# Editing a minibinder against a tail assembly chaperone

The binder covers a mixed surface on a tail assembly chaperone from Phyllobacteriaceae. Helices present hydrophobic side chains bordered by acidic ones, and a long loop runs alongside them.

Target sequence: MTLRLAHDQIIIAHGSLTVRMIPTLRAAYRLQRKHGLTRLMQGLDEGRLEIIRNIADECGDPITADKIIDRKFAGGFGRALASIQQPFADFLAACYGVDDDPNTPHHSETREQAGLGFDLTKALEDFFEIGTGWLGWTPADTWAATPAEILAAQRGLMARLKAIHGNAEDNTDHTARPYDPREEVSPEEVRAGLAKLKAEAGRGKQ

Starting sequence of the 78-residue minibinder: SRRTRRYLFRANFYLRLAKALARGTLPADPETIDGLEEEIDELVDDILADPEATEEERREARAIRREARRLLRRARAR

Computed backbone of the complex, before any changes:
Amino acid sequence: MTLRLAHDQIIIAHGSLTVRMIPTLRAAYRLQRKHGLTRLMQGLDEGRLEIIRNIADECGDPITADKIIDRKFAGGFGRALASIQQPFADFLAACYGVDDDPNTPHHSETREQAGLGFDLTKALEDFFEIGTGWLGWTPADTWAATPAEILAAQRGLMARLKAIHGNAEDNTDHTARPYDPREEVSPEEVRAGLAKLKAEAGRGKQ
Amino acid sequence: SRRTRRYLFRANFYLRLAKALARGTLPADPETIDGLEEEIDELVDDILADPEATEEERREARAIRREARRLLRRARAR
């Protein structure tokens, strides 16, 4: 898994104006609550300006983003839409912790589709719980972080917990199988190890 | 056709979500996984029903559905 932590590759630009779009957990949660991902993607696909502006409002620099959108769409709807679809799709994907390389060129016009949709609100709440409960971050820091940053921090914590608790067995036995440090820890093992550590710390010793 | 290209755009985006669910980096309950699979199936069904879709576009749509089903089955098993 390759995480994109610096977020310097999600950029929209027009002339001298540029905006780096930062997919914070707060942006994700607000967009999910206001529209939901299916309506966001449908609106982006259709070029619905209301949806495009609402996404831009959460990108970190809404004033500059609005200028870019205004200037692009003044120059032609089809070209403008084609120029923003991929960066905006990448921003939305990152808002949900998707951090793969985009592989699909985008171009489209559409007719209305009545979709059933699905709801990712609980997934975003789970990211918040990881940040505040498992990682011990403040709510403010957690909202400002991206899902990729939260996942990277969780993975680092669980690697540390495994090094402290799960791999200390080499001090107790000469018949143990060879330890393979290349083995990855699953997210489920990470959650279990963290809960165990919290219980031990919660016993309140000296 | 334009409609088919748009549906492929959204289907490919949802396939990226399915990959995250299968890897465990995006948690979701079974209802959300079912809803995502249904959304992809509907997009693919519409592409396959489009008389203006090319055979290459139809093959891509079928491949997306097949891969999405595989990934979401893995996501359910987590």

All structures and binding effects described here are computed, not measured. Edits are always to the binder, and each variant is built on and compared with the best design so far, called the reference.

## 1. G24Y

Problem: Binder loop residue G24 has no stable target contact. What does G24Y do?

Solution: Predicted binding is about the same, so the reference stays. The tyrosine only grazes target L151, probably burying too little surface to matter.

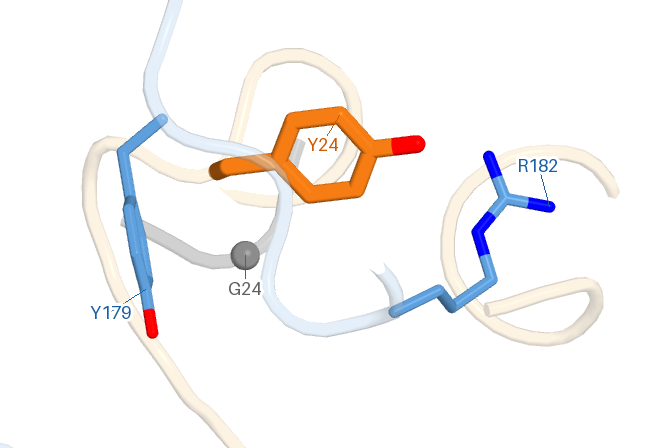
G24Y with target Y179 and R182, showing the old side chain in gray, the new one in orange and target residues in blue. Here and below, any dashes link polar atoms that lie close in one sampled model; a bond that most other predictions lack is treated as absent in the text.

## 2. Y14H and R23L

Problem: In helix 1, Y14 rests against target M41 and F118, while R23 brushes target M1, T2 and D99. How do Y14H and R23L fare?

Solution: The variant is predicted to bind far more weakly and is dropped. No reliable pose emerges. Smaller, more polar histidine may suit its hydrophobic neighbors poorly, though R23L could also be responsible.

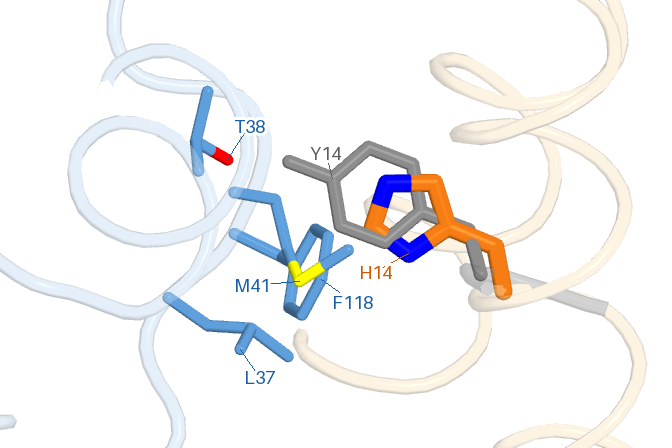
Y14H with target L37, T38, M41 and F118.

## 3. P27M

Problem: Loop residue P27 lies against target A123, D126 and F127. What follows from P27M?

Solution: The edit is expected to enhance affinity and enters the reference. Methionine only lightly touches target A123 and D126, so contacts do not explain the gain. Removing proline may let the loop settle better.

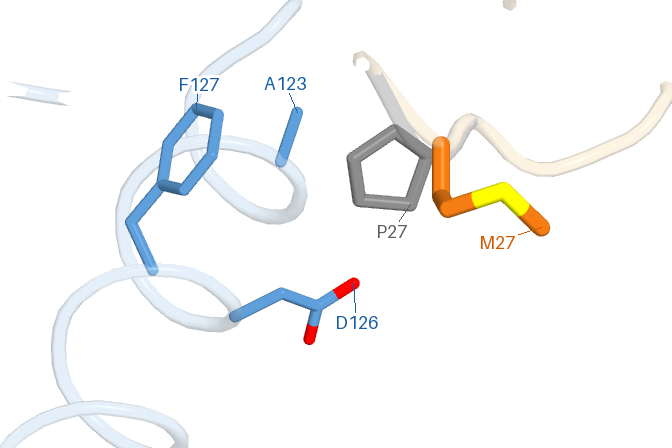
P27M with target A123, D126 and F127.

## 4. F13V

Problem: F13, in helix 1, nestles among target L37, M41, A89, L92 and A93. What is the effect of F13V?

Solution: Predicted binding is much weaker, and the edit is discarded. Of those five partners, valine reaches only M41. It likely leaves a hydrophobic pocket underfilled.

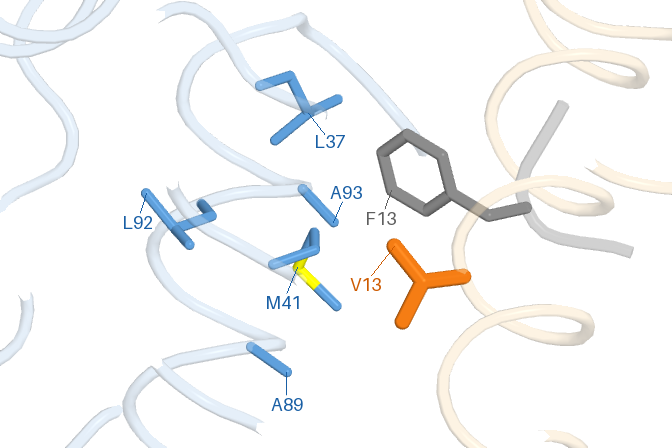
F13V with target L37, M41, A89, L92 and A93.

## 5. R3L and K19P

Problem: In helix 1, R3 sits near the like charge of target R111, and K19 has no lasting target contact. What happens with R3L and K19P?

Solution: The pair is predicted to improve binding, and both edits carry forward. Leucine skims target R111, proline has no steady partner, and binder R23 now leans on target M1. Relieved repulsion or a proline-induced bend might help, but their effects cannot be separated.

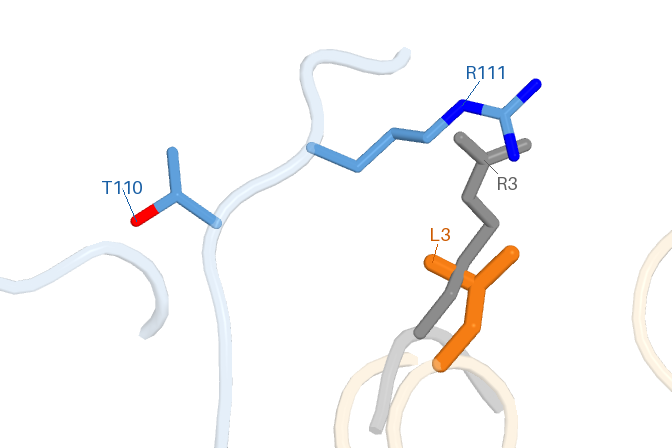
R3L with target T110 and R111.

## 6. L3R, M27F and R59A

Problem: L3 grazes target R111, M27 grazes target A123 and D126, and R59 in helix 3 has no regular partner. What do L3R, M27F and R59A change?

Solution: Predicted affinity holds level, and the reference stands. Phenylalanine lies against target K122 and D126, while positions 3 and 59 have no stable contacts. Either restoring R3 costs little or the other edits offset it.

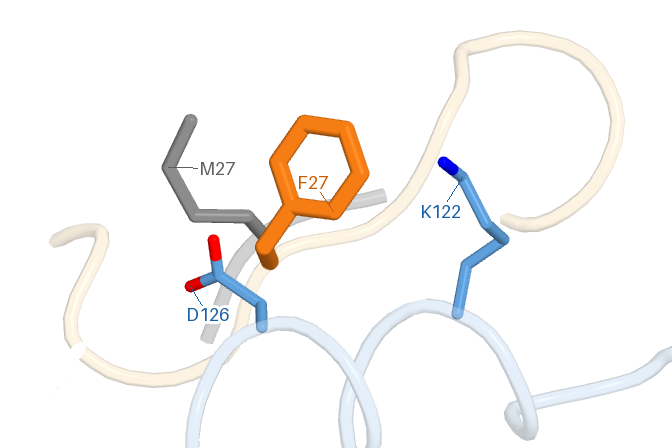
M27F with target K122 and D126.

## 7. R2N and R6I

Problem: In helix 1, R2 touches target E109. R6 forms salt bridges with target D45 and E46, lies along S108 to T110 and hydrogen-bonds to E109's backbone. How do R2N and R6I perform?

Solution: They are expected to reduce affinity sharply and are rejected. The pose becomes uncertain. Removing two positive charges beside an acidic patch is a plausible cause, especially as isoleucine cannot replace R6's polar bonds.

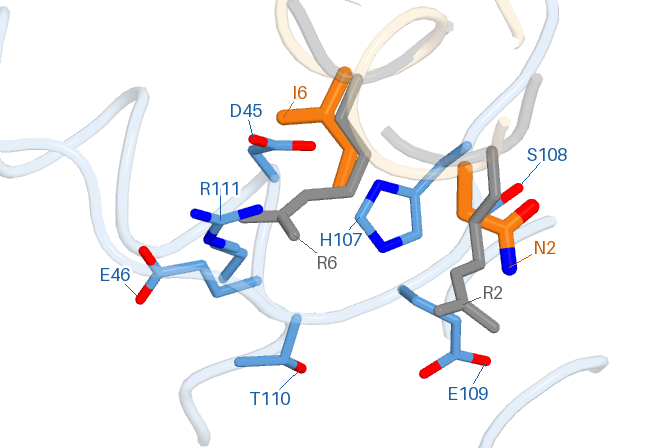
R6I and R2N, overlaid on the reference pose, with target D45, E46 and H107 to R111.

## 8. N12R and E42D

Problem: N12 in helix 1 barely reaches target T104, and E42 in helix 2 skims target Q113 to L116. What comes of N12R and E42D?

Solution: Predicted binding is essentially unchanged, so neither is kept. The pose shifts, and neither new residue holds a target contact, suggesting the old ones contribute little.

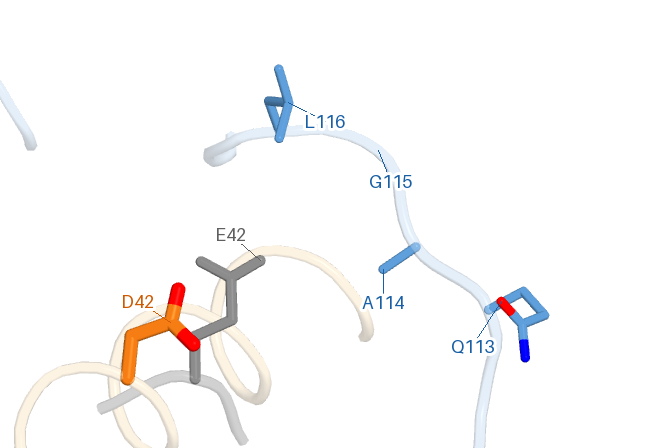
E42D with target Q113, A114, G115 and L116.

## 9. Y7P and F9S

Problem: In helix 1, Y7 brushes target Q113, while F9 presses against target M41, L44, D45, Q85 and A89. What do Y7P and F9S do?

Solution: This variant is predicted to bind far worse and is set aside. Neither new residue engages the target, the pose moves, and binder R6 loses its salt bridge to target D45. Serine removes a large hydrophobic surface and proline may distort the helix, so either could be responsible.

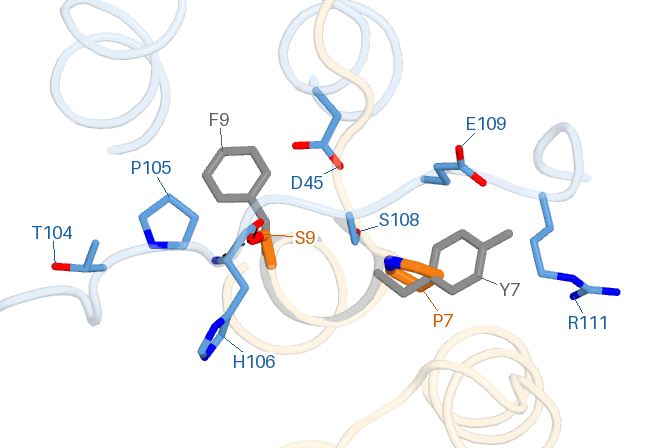
F9S and Y7P with target D45, T104 to H106, S108, E109 and R111.

## 10. N12R and D46E

Problem: N12 lightly touches target T104, and D46 in helix 2 hydrogen-bonds to target Q113. How does N12R fare alongside D46E?

Solution: The variant is predicted to bind about as well as the reference, which stays. Both contacts disappear, so that hydrogen bond seems dispensable.

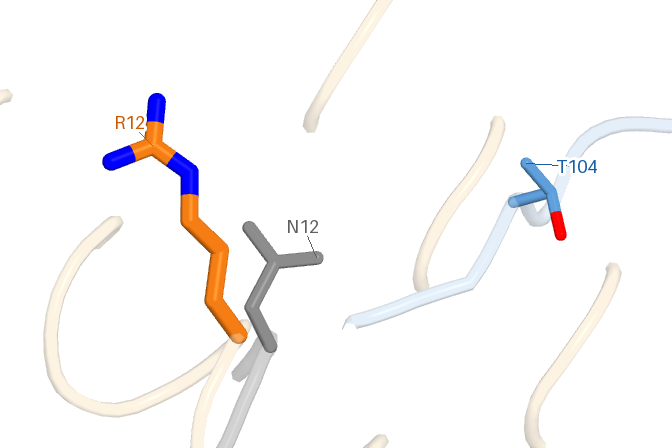
N12R with target T104.

## 11. F9H

Problem: F9 covers target M41, L44, D45, Q85 and A89. What is the result of F9H?

Solution: The edit is predicted to impair binding and is not adopted. Histidine hydrogen-bonds to target D45 and meets T104, but gives up the hydrophobic contacts, while binder R6 loses both salt bridges. As with serine, a polar side chain appears to be a poor substitute.

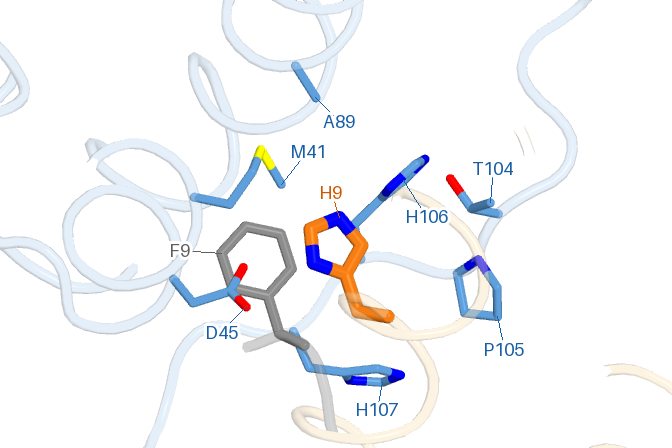
F9H with target M41, D45, A89 and T104 to H107.

## 12. F13Y and E39T

Problem: F13 fills the pocket between target L37, M41, A89, L92 and A93. E39, in helix 2, touches target F118 and hydrogen-bonds to the backbone of L116 and G117. What follows from F13Y and E39T?

Solution: Predicted binding is far weaker, and both are discarded. Tyrosine keeps the pocket contacts and adds hydrogen bonds to the backbone of target L92 and A93. However, binder F9 loses target L44, Q85 and A89, and threonine misses the G117 bond. The added hydroxyl may displace helix 1, but E39T could contribute too.

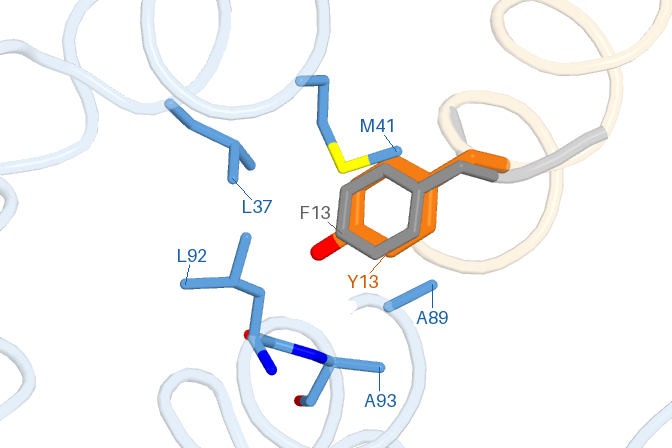
F13Y with target L37, M41, A89, L92 and A93.

## 13. R2Y and L21M

Problem: R2 lies against target E109, while L21 in helix 1 has no steady partner. What happens with R2Y and L21M?

Solution: Expected affinity scarcely moves, and the reference remains. Tyrosine brushes target S108 and E109, and methionine brushes target L120. R2 appears replaceable, which points toward R6I as the main trouble in variant 7.

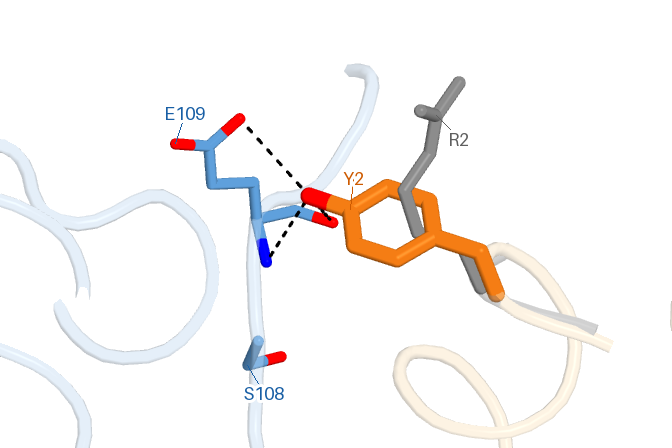
R2Y with target S108 and E109.

## 14. Y7R, R23F and L36V

Problem: Y7 grazes target Q113, R23 leans on target M1, and L36 in helix 2 meets target F118. How do Y7R, R23F and L36V fare?

Solution: Together they are expected to reduce affinity greatly, and none is retained. No dependable pose is found. Valine may fall short of target F118, although variant 2 also swaps R23 for a hydrophobic residue, leaving the cause open.

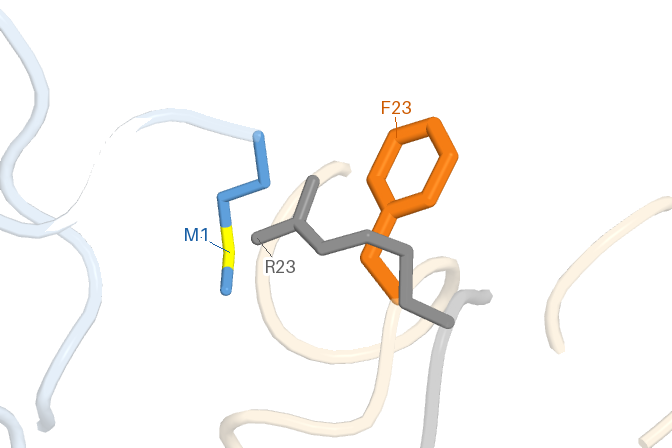
R23F with target M1.

## 15. R2Y, F13V and T32H

Problem: R2 touches target E109, and F13 occupies its pocket. T32, in helix 2, contacts target F118 and L120 and hydrogen-bonds to D119's backbone. What do R2Y, F13V and T32H do?

Solution: The combination is predicted to bind much more weakly and is dropped. Its pose is unreliable. F13V could suffice, given variant 4, so little can be concluded about T32H.

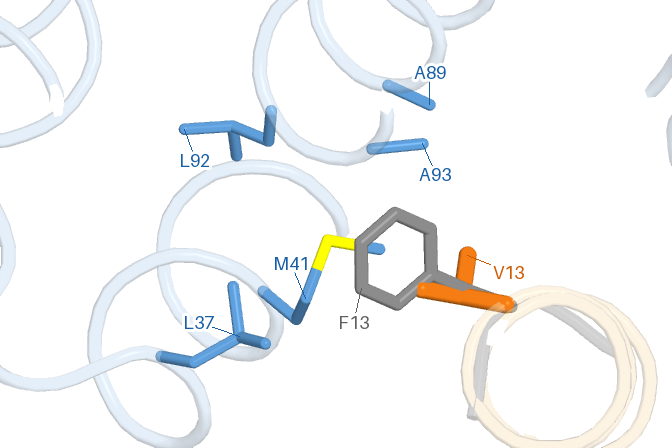
F13V, overlaid on the reference pose, with target L37, M41, A89, L92 and A93.

## 16. L21M, T32V and E38D

Problem: L21 has no stable partner, T32 contacts target F118 to L120, and E38 in helix 2 rests on target L116. What comes of L21M, T32V and E38D?

Solution: The variant is predicted to bind more tightly and becomes the reference. Binder M21 grazes target L120, V32 keeps only target F118, and D38 has no steady contact. Binder M27 now settles against target K122, A123 and D126. Nonpolar valine may suit F118, or the loop may sit better, but no single edit can be credited.

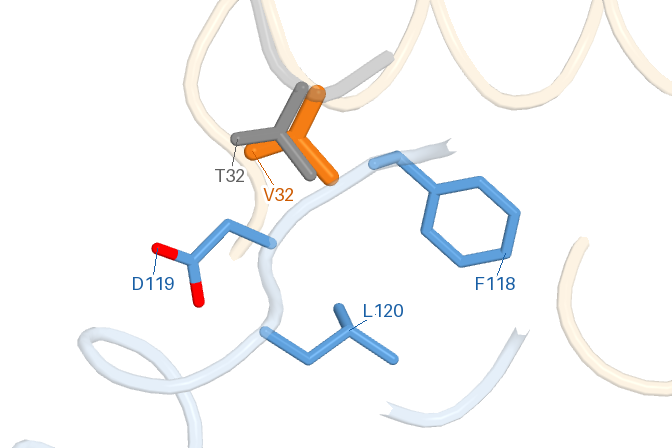
T32V with target F118, D119 and L120.

## What this target wants

Variant 16 is the best overall and is predicted to bind far better than the start. It carries R3L, K19P, L21M, P27M, T32V and E38D.

Final sequence: SRLTRRYLFRANFYLRLAPAMARGTLMADPEVIDGLEDEIDELVDDILADPEATEEERREARAIRREARRLLRRARAR

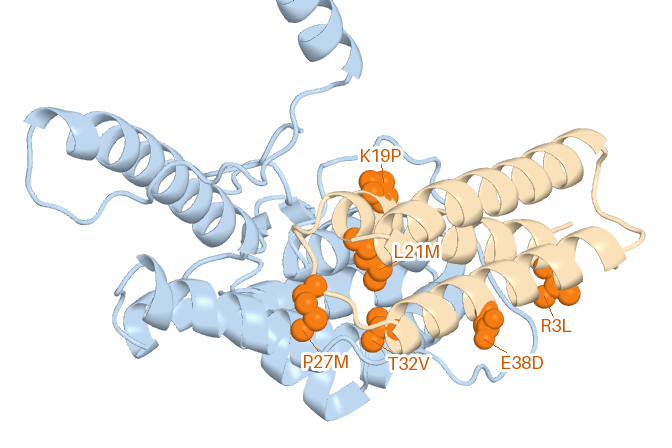
The final complex, with the target pale blue, the binder pale orange and changed side chains as orange spheres.

The predictions favor phenylalanine at binder positions 9 and 13, over the hydrophobic patch around target M41 and A89. They also favor arginine at position 6, facing target D45 and E46. In the final model, binder R10 and R16 add salt bridges to target D45 and D90.

Target F118 is covered by binder Y14, L17, V32 and L36, suggesting a need for largely nonpolar side chains there, while binder E39 bonds to the neighboring backbone. At position 27, methionine is favored over proline.

The predictions argue against smaller or more polar residues at positions 9 and 13, even when they add hydrogen bonds. Changes at 6, 7, 14, 23, 36 and 39 call for caution, though none is tested alone. Positions 2, 12, 24, 42 and 46 appear more forgiving.